A site made of β-strands lying beside a helix poses a mixed chemical problem: a binder has to cover hydrophobic side chains while satisfying the backbone groups, polar side chains and charges among them. Here that site belongs to a polyketide cyclase/dehydrase from Bacteroidota, and the binder is an antibody Fv. All structures and binding effects below are computed estimates that experiments would have to confirm.

Target sequence: MIATFFIYEQFEYDTNRTRNKNIGDMNIPINKNAPVQSSFNIYIDAPKEKVWGLLTNINDWPNWQSDITQAILNQDLGEGVAFKWKAGGLSFNSQIHTMIPEEKLGWTGNTIGAKAIHNWFLSSAGKGTEVYVEESLQGVFPNLFTGYFQKNLDKGVQKNLMELKLVSEK

Starting antibody: VH: QVQLVESGGVVVQPGGSLRLSCAASGFTFSDHSMHWVRQAPGKGLEWVSLILRHFDVEHYSDSVKGRFTISRDNSKNSLYLQMNSLRTEDTALYYCAKAGQSDLGQQYIDAWGQGTLVTVSS VL: QSVLTQPPSASGTPGQRVTISCSGSSAIIGDYGVNWYQHLPGTAPKLLIYSDNKRPSGVPDRFSGSKSGTSASLAISGLQSEDEADYYCAAQEGNNNAVFGGGTKLTVL

Predicted structure:
Amino acid sequence: MIATFFIYEQFEYDTNRTRNKNIGDMNIPINKNAPVQSSFNIYIDAPKEKVWGLLTNINDWPNWQSDITQAILNQDLGEGVAFKWKAGGLSFNSQIHTMIPEEKLGWTGNTIGAKAIHNWFLSSAGKGTEVYVEESLQGVFPNLFTGYFQKNLDKGVQKNLMELKLVSEK
Amino acid sequence: QVQLVESGGVVVQPGGSLRLSCAASGFTFSDHSMHWVRQAPGKGLEWVSLILRHFDVEHYSDSVKGRFTISRDNSKNSLYLQMNSLRTEDTALYYCAKAGQSDLGQQYIDAWGQGTLVTVSS
Amino acid sequence: QSVLTQPPSASGTPGQRVTISCSGSSAIIGDYGVNWYQHLPGTAPKLLIYSDNKRPSGVPDRFSGSKSGTSASLAISGLQSEDEADYYCAAQEGNNNAVFGGGTKLTVL
């Protein structure tokens, strides 16, 4: 199972990576064939070092992300590191697939009936930080309830970006 | 004062290619997402393409996907539209358009150019 | 066909109030801001309303926008002859894709 999962992710990574030039170098790009996909950007009037620190401090996510009730990281963050979190009544098992300090953070999420890919990008923009997020959600439940999950993902990504902005600008 | 000046619209045959340009001034070009919007004779406005600020992520309407390419050069304050495999239905006045600022980068247009006319005809 | 539906025409007399509707799905109108543009042929389009009901500087307060459910409206009170133009609603179709309504030709009688 572990070897099969790794091989599948490597194949999907290689195929999608050659097609996604403009936002570059994620080890696992979002699934462009997923029934549910969301992307948004935001300007944050704070240095990218501060925004990155808040984004990567996973254990503190519940203190500034109102939809997250639990987040548990038991080791130093890095590629291949796993963590667990709860949001929107769902429990996620996640693994970091990409970490380029102050530029890129990507992780996968597995929950009952759904699999997610979360890709976050930061770039300096004058004195502040531009953040771009793209996420995909697939599985039995997103396929059956596509409109519901699409609406909820769009709202959730926008809310996550606004809350990151608010905590970063404090 | 914001100015957007399009150029490059000419008569071209079906199957041909054409590159449109837009010169921007009066604002910090790199801080704004940019659009192309077109209007065919006797028709309404049709969104064509968007390039996001900073990351240059490109979005296209279904009618032009695979044929048109949006790009920008922030050092020249310029927006471009490369149009390939042109069809008669691509005949339109093409507007360069500037997105306004919003916290979430939601897309509204707060400034428009006067347009450049592309005619695709044999 | 546009995923945003507007009446193809509207009319009113000077001084009257006219309303132009824009309808679409909840995923477009319900979730994203609706914008309105005025277009006098031969000129550049002009932003009248953004984010459902906000007016940019320089747009008279007789132009107003509203949204309810899957429908948005542009209202023009105190109609004037120079308001004769085409009016377009616009919104996002999916993530970051934009869409325009088919447009409404307003005639001032």

Numbering runs sequentially along each chain, not by an antibody scheme. At the start, heavy-chain CDR-H2 covers the target's strands around Phe121, Glu130 and Tyr132, CDR-H3 reaches its Ile42 and the neighbouring helix, and the light chain meets its Gln37 to Phe40. Each variant is built on, and compared with, the best design so far, which I call the working design.

Changing heavy-chain leucine 104 to valine, in CDR-H3, is predicted to be beneficial. Leucine touches the target's Ile42 and the helix residues Gln158 and Met162. Valine keeps only Ile42, but heavy-chain Gly105 gains a backbone-to-backbone hydrogen bond with the target's Asn41. The shorter side chain may let the loop settle against the strand. Val104 enters the working design.

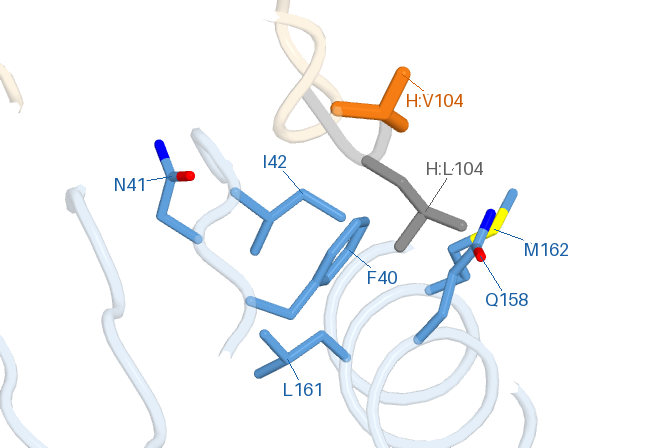
Heavy-chain leucine 104 to valine near the target's Ile42, Gln158 and Met162, with the old side chain gray, the new one orange and target residues blue. These views use one predicted model apiece and draw its polar contacts as dashes; the text goes by what most predictions agree on, which may be fewer bonds.

Next door, heavy-chain aspartate 103 to serine is predicted to be strongly deleterious. Aspartate pairs its backbone with the target's Tyr43, rests against that residue and Lys165, and forms a salt bridge with the lysine. Serine retains just the backbone bond. A short, neutral side chain cannot supply the charge pairing, which probably explains much of the loss. Asp103 stays.

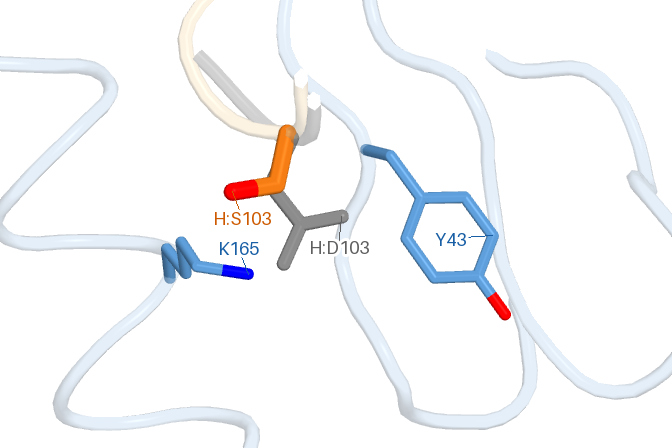
Heavy-chain aspartate 103 to serine, with the target's Tyr43 and Lys165.

Heavy-chain histidine 59 to threonine together with valine 104 to phenylalanine is predicted to be deleterious. In CDR-H2, His59 only grazes the target's Ser39, and threonine makes no lasting contact. Phe104 keeps the target's Ile42 and reaches Met162, as leucine did. Extra bulk toward the helix may be unhelpful, though the two effects cannot be separated. Neither substitution is kept.

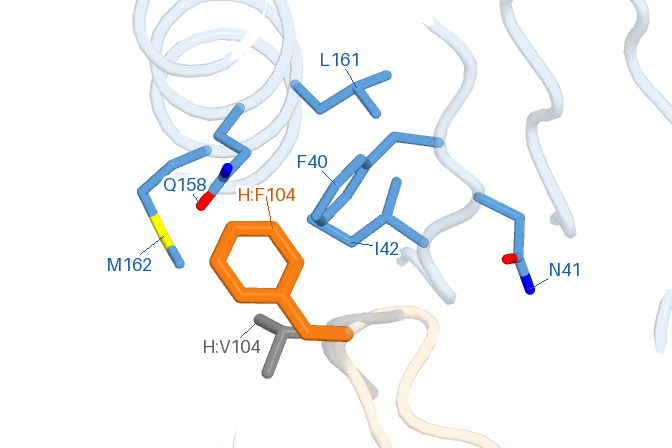
Heavy-chain valine 104 to phenylalanine near the target's Phe40, Ile42 and Met162.

For heavy-chain valine 57 to leucine plus valine 104 to histidine, the prediction is strongly deleterious. In the working design, Val57 of CDR-H2 lies against the target's Ile23 and Tyr132, and Val104 against its Ile42. The variant cannot be placed reliably, so its contacts are unknown. Reshaping one hydrophobic contact while putting a polar ring at another could disturb both loops. Both valines remain.

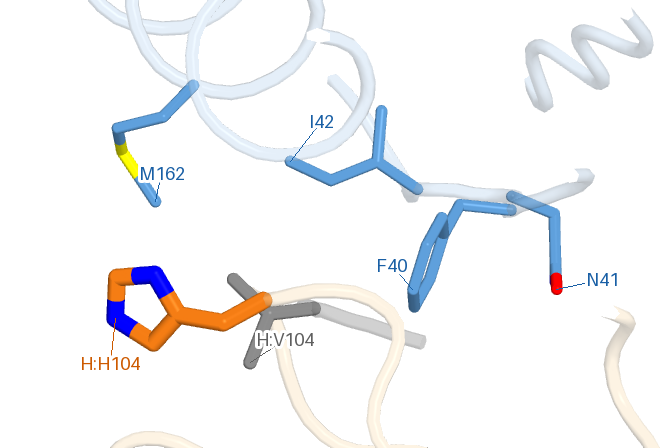
Heavy-chain valine 104 to histidine beside the target's Phe40, Ile42 and Met162.

Pairing heavy-chain phenylalanine 55 to leucine with light-chain serine 26 to alanine is predicted to be beneficial. Leu55, in CDR-H2, still covers the target's Phe121, Ser123, Glu130 and Tyr132, but gives up Leu122, Val131 and a backbone hydrogen bond to Asn22. Ala26, in CDR-L1, lacks the hydroxyl that bonded to the target's Lys151. Meanwhile, the backbones of light-chain Gly94 and Asn95 gain hydrogen bonds to the target's Ser38 and Ser39, respectively. The Fv may be seating better overall, but neither substitution can be credited alone. Both are carried forward.

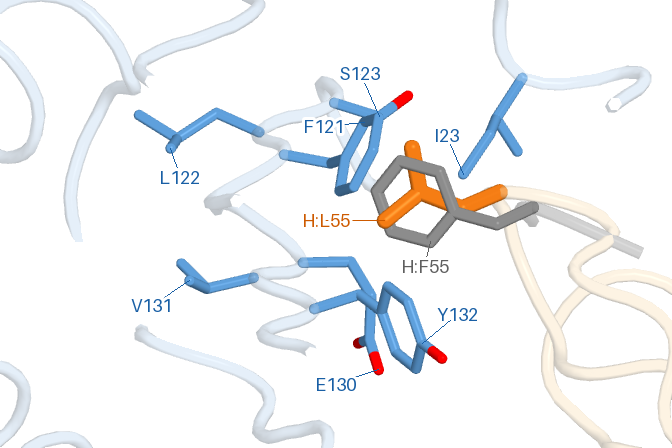
Heavy-chain phenylalanine 55 to leucine among the target's Phe121, Ser123, Glu130 and Tyr132.

A strongly deleterious effect is predicted for heavy-chain aspartate 56 to valine. This CDR-H2 aspartate merely brushes the target's Asn22 and Ile23, yet with valine the model finds no dependable binding arrangement. The contacts do not explain this. Aspartate often suits tight turns that β-branched residues fit poorly, so its role may be to shape the loop. Asp56 is retained.

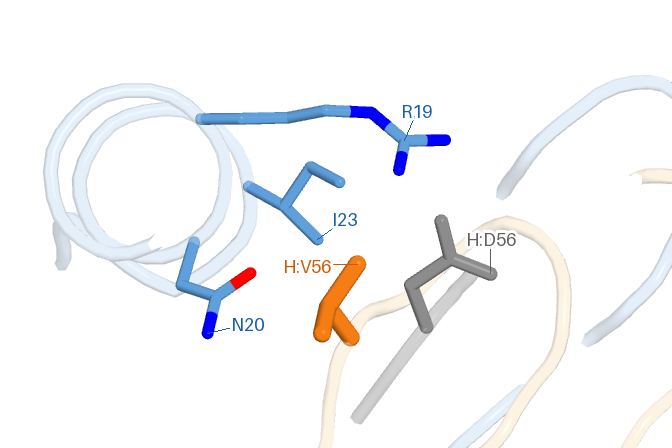
Heavy-chain aspartate 56 to valine near the target's Arg19, Asn20 and Ile23.

Combining heavy-chain glycine 105 to histidine with light-chain glycine 94 to phenylalanine is predicted to be deleterious. His105 preserves the backbone pairing with the target's Asn41, adds further hydrogen bonds to it and touches Phe40. In CDR-L3, Phe94 meets the target's Phe40, Asp154 and Gln158 but loses glycine's backbone bonds to Ser38 and Ser39. Light-chain Asn95 and Asn96 also lose their bonds to that serine 39. The added packing apparently fails to repay the disruption along the strand, and both glycines stay.

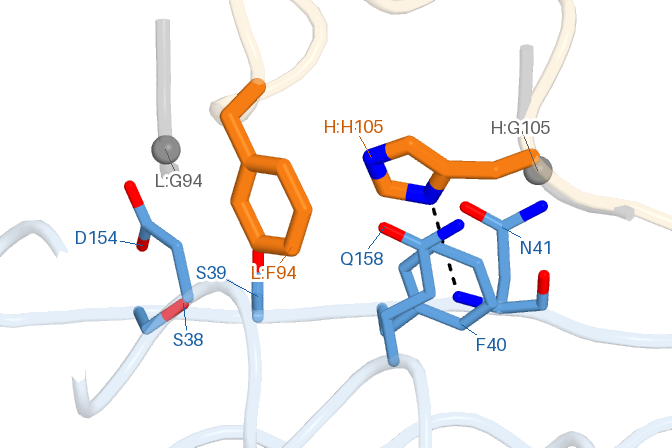
Light-chain glycine 94 to phenylalanine and heavy-chain glycine 105 to histidine, with the target's Ser38 to Asn41, Asp154 and Gln158.

Heavy-chain arginine 53 to glutamate with valine 104 to proline also comes out deleterious in the prediction. In CDR-H2, a salt bridge with the target's Glu130 gives way to two negative charges close together. Pro104 adds the target's Phe40, Gln158, Leu161 and Met162 to the Ile42 contact, but the Fv shifts. Heavy-chain Leu55 now touches the target's Ile23, while Asp103 trades its Tyr43 contacts and Lys165 salt bridge for packing against Met162. Repulsion and a constrained backbone could each contribute. The working design is unchanged.

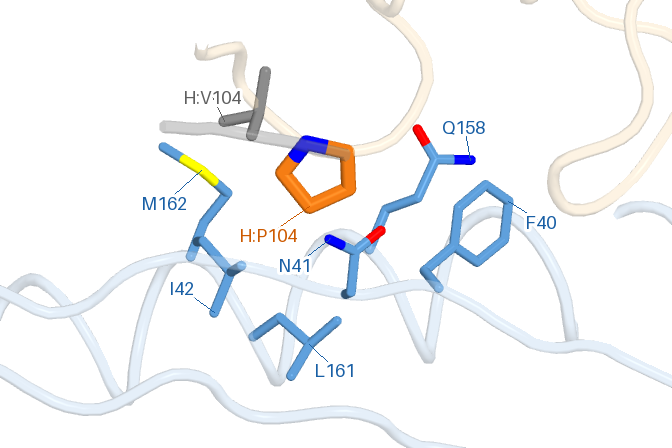
Heavy-chain valine 104 to proline amid the target's Phe40, Ile42, Gln158, Leu161 and Met162.

The variant with heavy-chain histidine 54 to asparagine and light-chain tyrosine 32 to histidine is predicted to be strongly deleterious. His54 in CDR-H2 normally rests on the target's Ala125 and Glu130, and Tyr32 in CDR-L1 on its Phe40 and Gln158. No trustworthy complex emerges with the smaller replacements. Reduced ring surface on both chains is a plausible cause, and the pair is dropped.

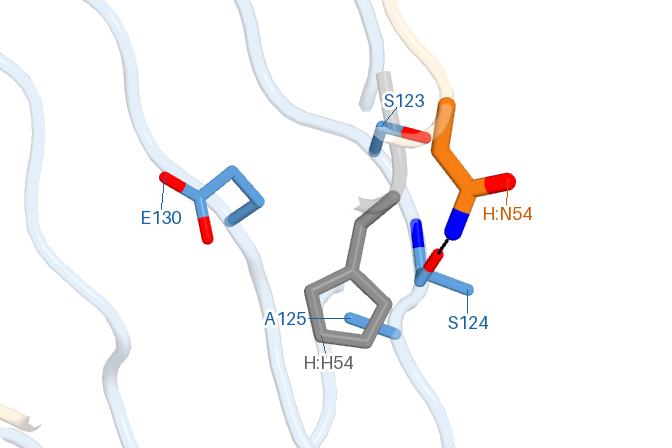
Heavy-chain histidine 54 to asparagine near the target's Ser123, Ala125 and Glu130.

Heavy-chain aspartate 56 to isoleucine is predicted to be strongly deleterious. As with valine, a residue that scarcely meets the target's Asn22 and Ile23 is replaced, and the Fv's placement becomes uncertain. Both replacements are hydrophobic and β-branched, so either lost polarity or altered loop shape could be responsible. The aspartate stays.

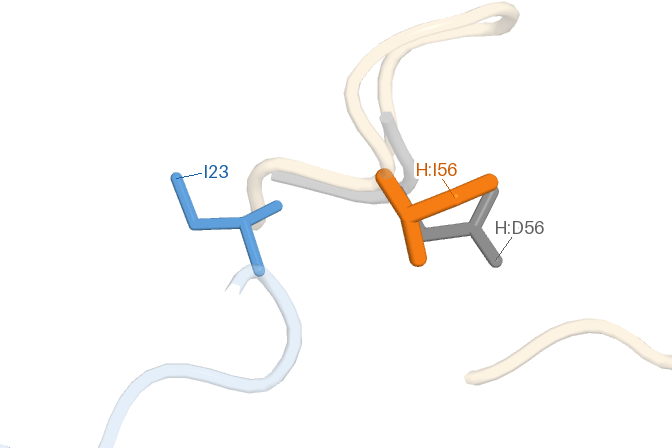
Heavy-chain aspartate 56 to isoleucine near the target's Ile23, with the variant overlaid on the working design's pose.

On its own, heavy-chain histidine 54 to threonine has a strongly deleterious predicted effect. Threonine keeps the target's Ala125 and hydrogen-bonds to Ser123, but loses Glu130. The Fv moves: heavy-chain Gln101 comes against the target's Tyr43, while Asp103 loses its hold on Tyr43 and Lys165. The histidine ring thus seems to help position the whole antibody, which also fits the asparagine variant. His54 is kept.

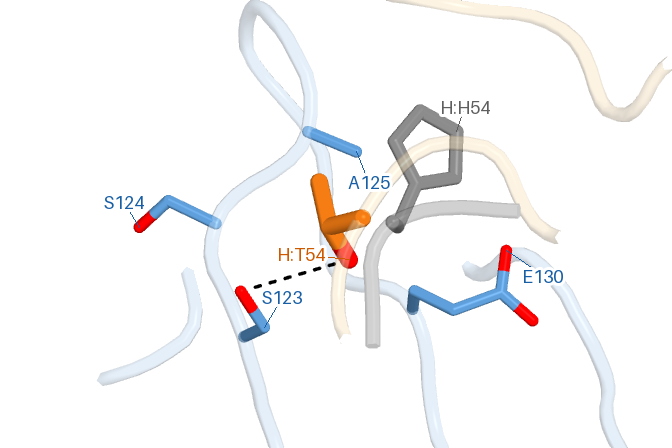
Heavy-chain histidine 54 to threonine, with the target's Ser123, Ala125 and Glu130.

Together, heavy-chain valine 57 to isoleucine and light-chain glycine 94 to alanine are predicted to be strongly deleterious. Ile57 keeps the target's Tyr132 but loses Ile23. Ala94 touches the target's Ser38 and Asp154 and still bonds to Ser39, but its backbone bond to Ser38 disappears, as does the one from light-chain Asn95 to Ser39. These modest changes do not fully explain the size of the loss, though both spots may have little spare room. Neither is adopted.

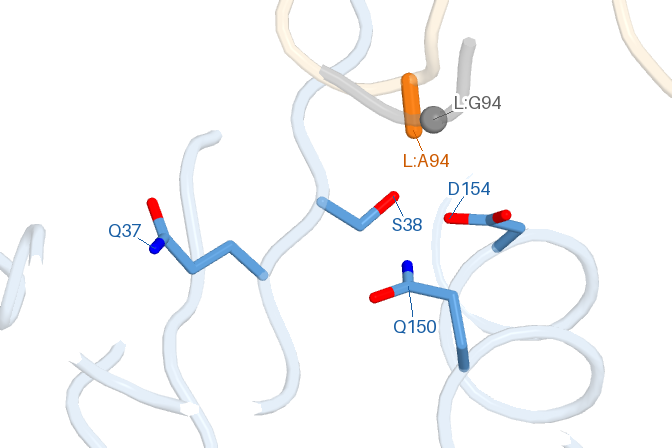
Light-chain glycine 94 to alanine near the target's Gln37, Ser38 and Asp154.

Light-chain alanine 26 to serine, a reversion, combined with light-chain asparagine 96 to glutamine is predicted to be beneficial. Ser26, like alanine, only skims the target's Lys151. In CDR-L3, Gln96 maintains asparagine's hydrogen bond and packing with the target's Ser39, and its extra methylene lets it also bond to Asn41 and lie against Phe40. The contacts point toward glutamine, although it is not tested alone. Both substitutions join the working design.

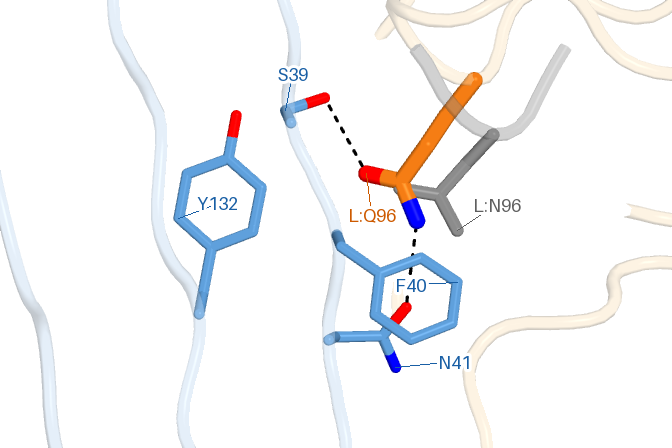
Light-chain asparagine 96 to glutamine beside the target's Ser39, Phe40 and Asn41.

The prediction for heavy-chain glycine 105 to proline with light-chain tyrosine 32 to histidine is strongly deleterious. Proline, which has no backbone NH, contacts the target's Phe40, Ile42, Gln158, Leu161 and Met162 but loses the pairing with Asn41. His32 keeps the target's Phe40 and exchanges Gln158 for Asp154. Heavy-chain Gln106 gains a hydrogen bond to the target's Gln158, yet Asp103 again lets go of Tyr43 and Lys165. CDR-H3 seems to be drawn off the strand toward the helix. The pair is not kept.

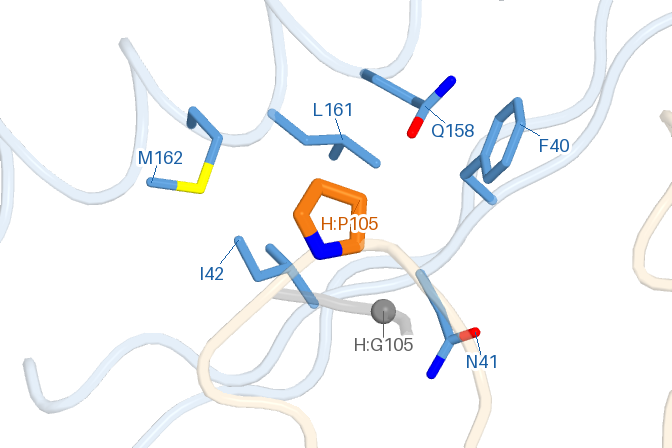
Heavy-chain glycine 105 to proline near the target's Phe40, Asn41, Ile42 and Met162.

The best design overall differs from the start by heavy-chain phenylalanine 55 to leucine, heavy-chain leucine 104 to valine and light-chain asparagine 96 to glutamine. It is predicted to be a large improvement, with a confidently modelled interface.

Final antibody: VH: QVQLVESGGVVVQPGGSLRLSCAASGFTFSDHSMHWVRQAPGKGLEWVSLILRHLDVEHYSDSVKGRFTISRDNSKNSLYLQMNSLRTEDTALYYCAKAGQSDVGQQYIDAWGQGTLVTVSS VL: QSVLTQPPSASGTPGQRVTISCSGSSAIIGDYGVNWYQHLPGTAPKLLIYSDNKRPSGVPDRFSGSKSGTSASLAISGLQSEDEADYYCAAQEGNQNAVFGGGTKLTVL

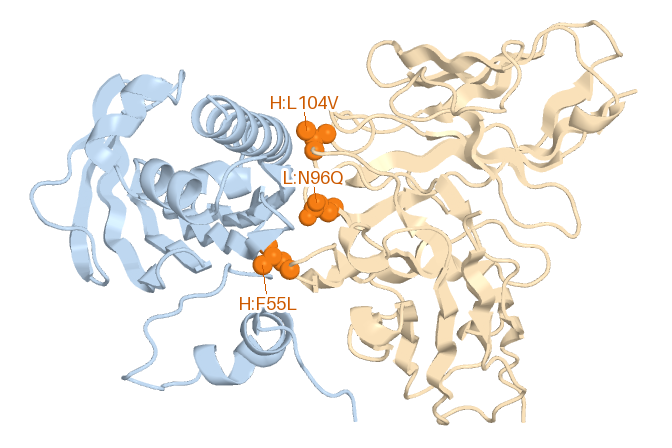
The final complex, with the target pale blue, the antibody pale orange and side chains that differ from the start as orange spheres.

For this target, the predictions favor a binder that follows the strand from Ser39 to Tyr43. On the heavy chain, that means a carboxylate at 103 for the target's Lys165, compact Val104 against its Phe40 and Ile42, and Gly105 pairing with its Asn41, which Gln107 also bonds. On the light chain, it means backbone bonds from Gly94 and Asn95 to the target's Ser39, a long amide at 96 bridging Ser39 and Asn41, and Tyr32 over Phe40. In heavy-chain CDR-H2, the favored set is positively charged Arg53 and the His54 ring at the target's Glu130, with aliphatic Leu52, Leu55 and Val57 around its Tyr132.

The predictions argue against removing the heavy-chain Asp103 charge, swapping His54 for a small polar residue, or putting β-branched hydrophobes at 56. Less certainly, since these come in pairs, they disfavor a negative charge facing the target's Glu130, prolines in CDR-H3, and larger residues at heavy-chain 57, 104 and 105 or light-chain 94. Above all, they disfavor gaining contact with the helix at the cost of hydrogen bonds along the strand.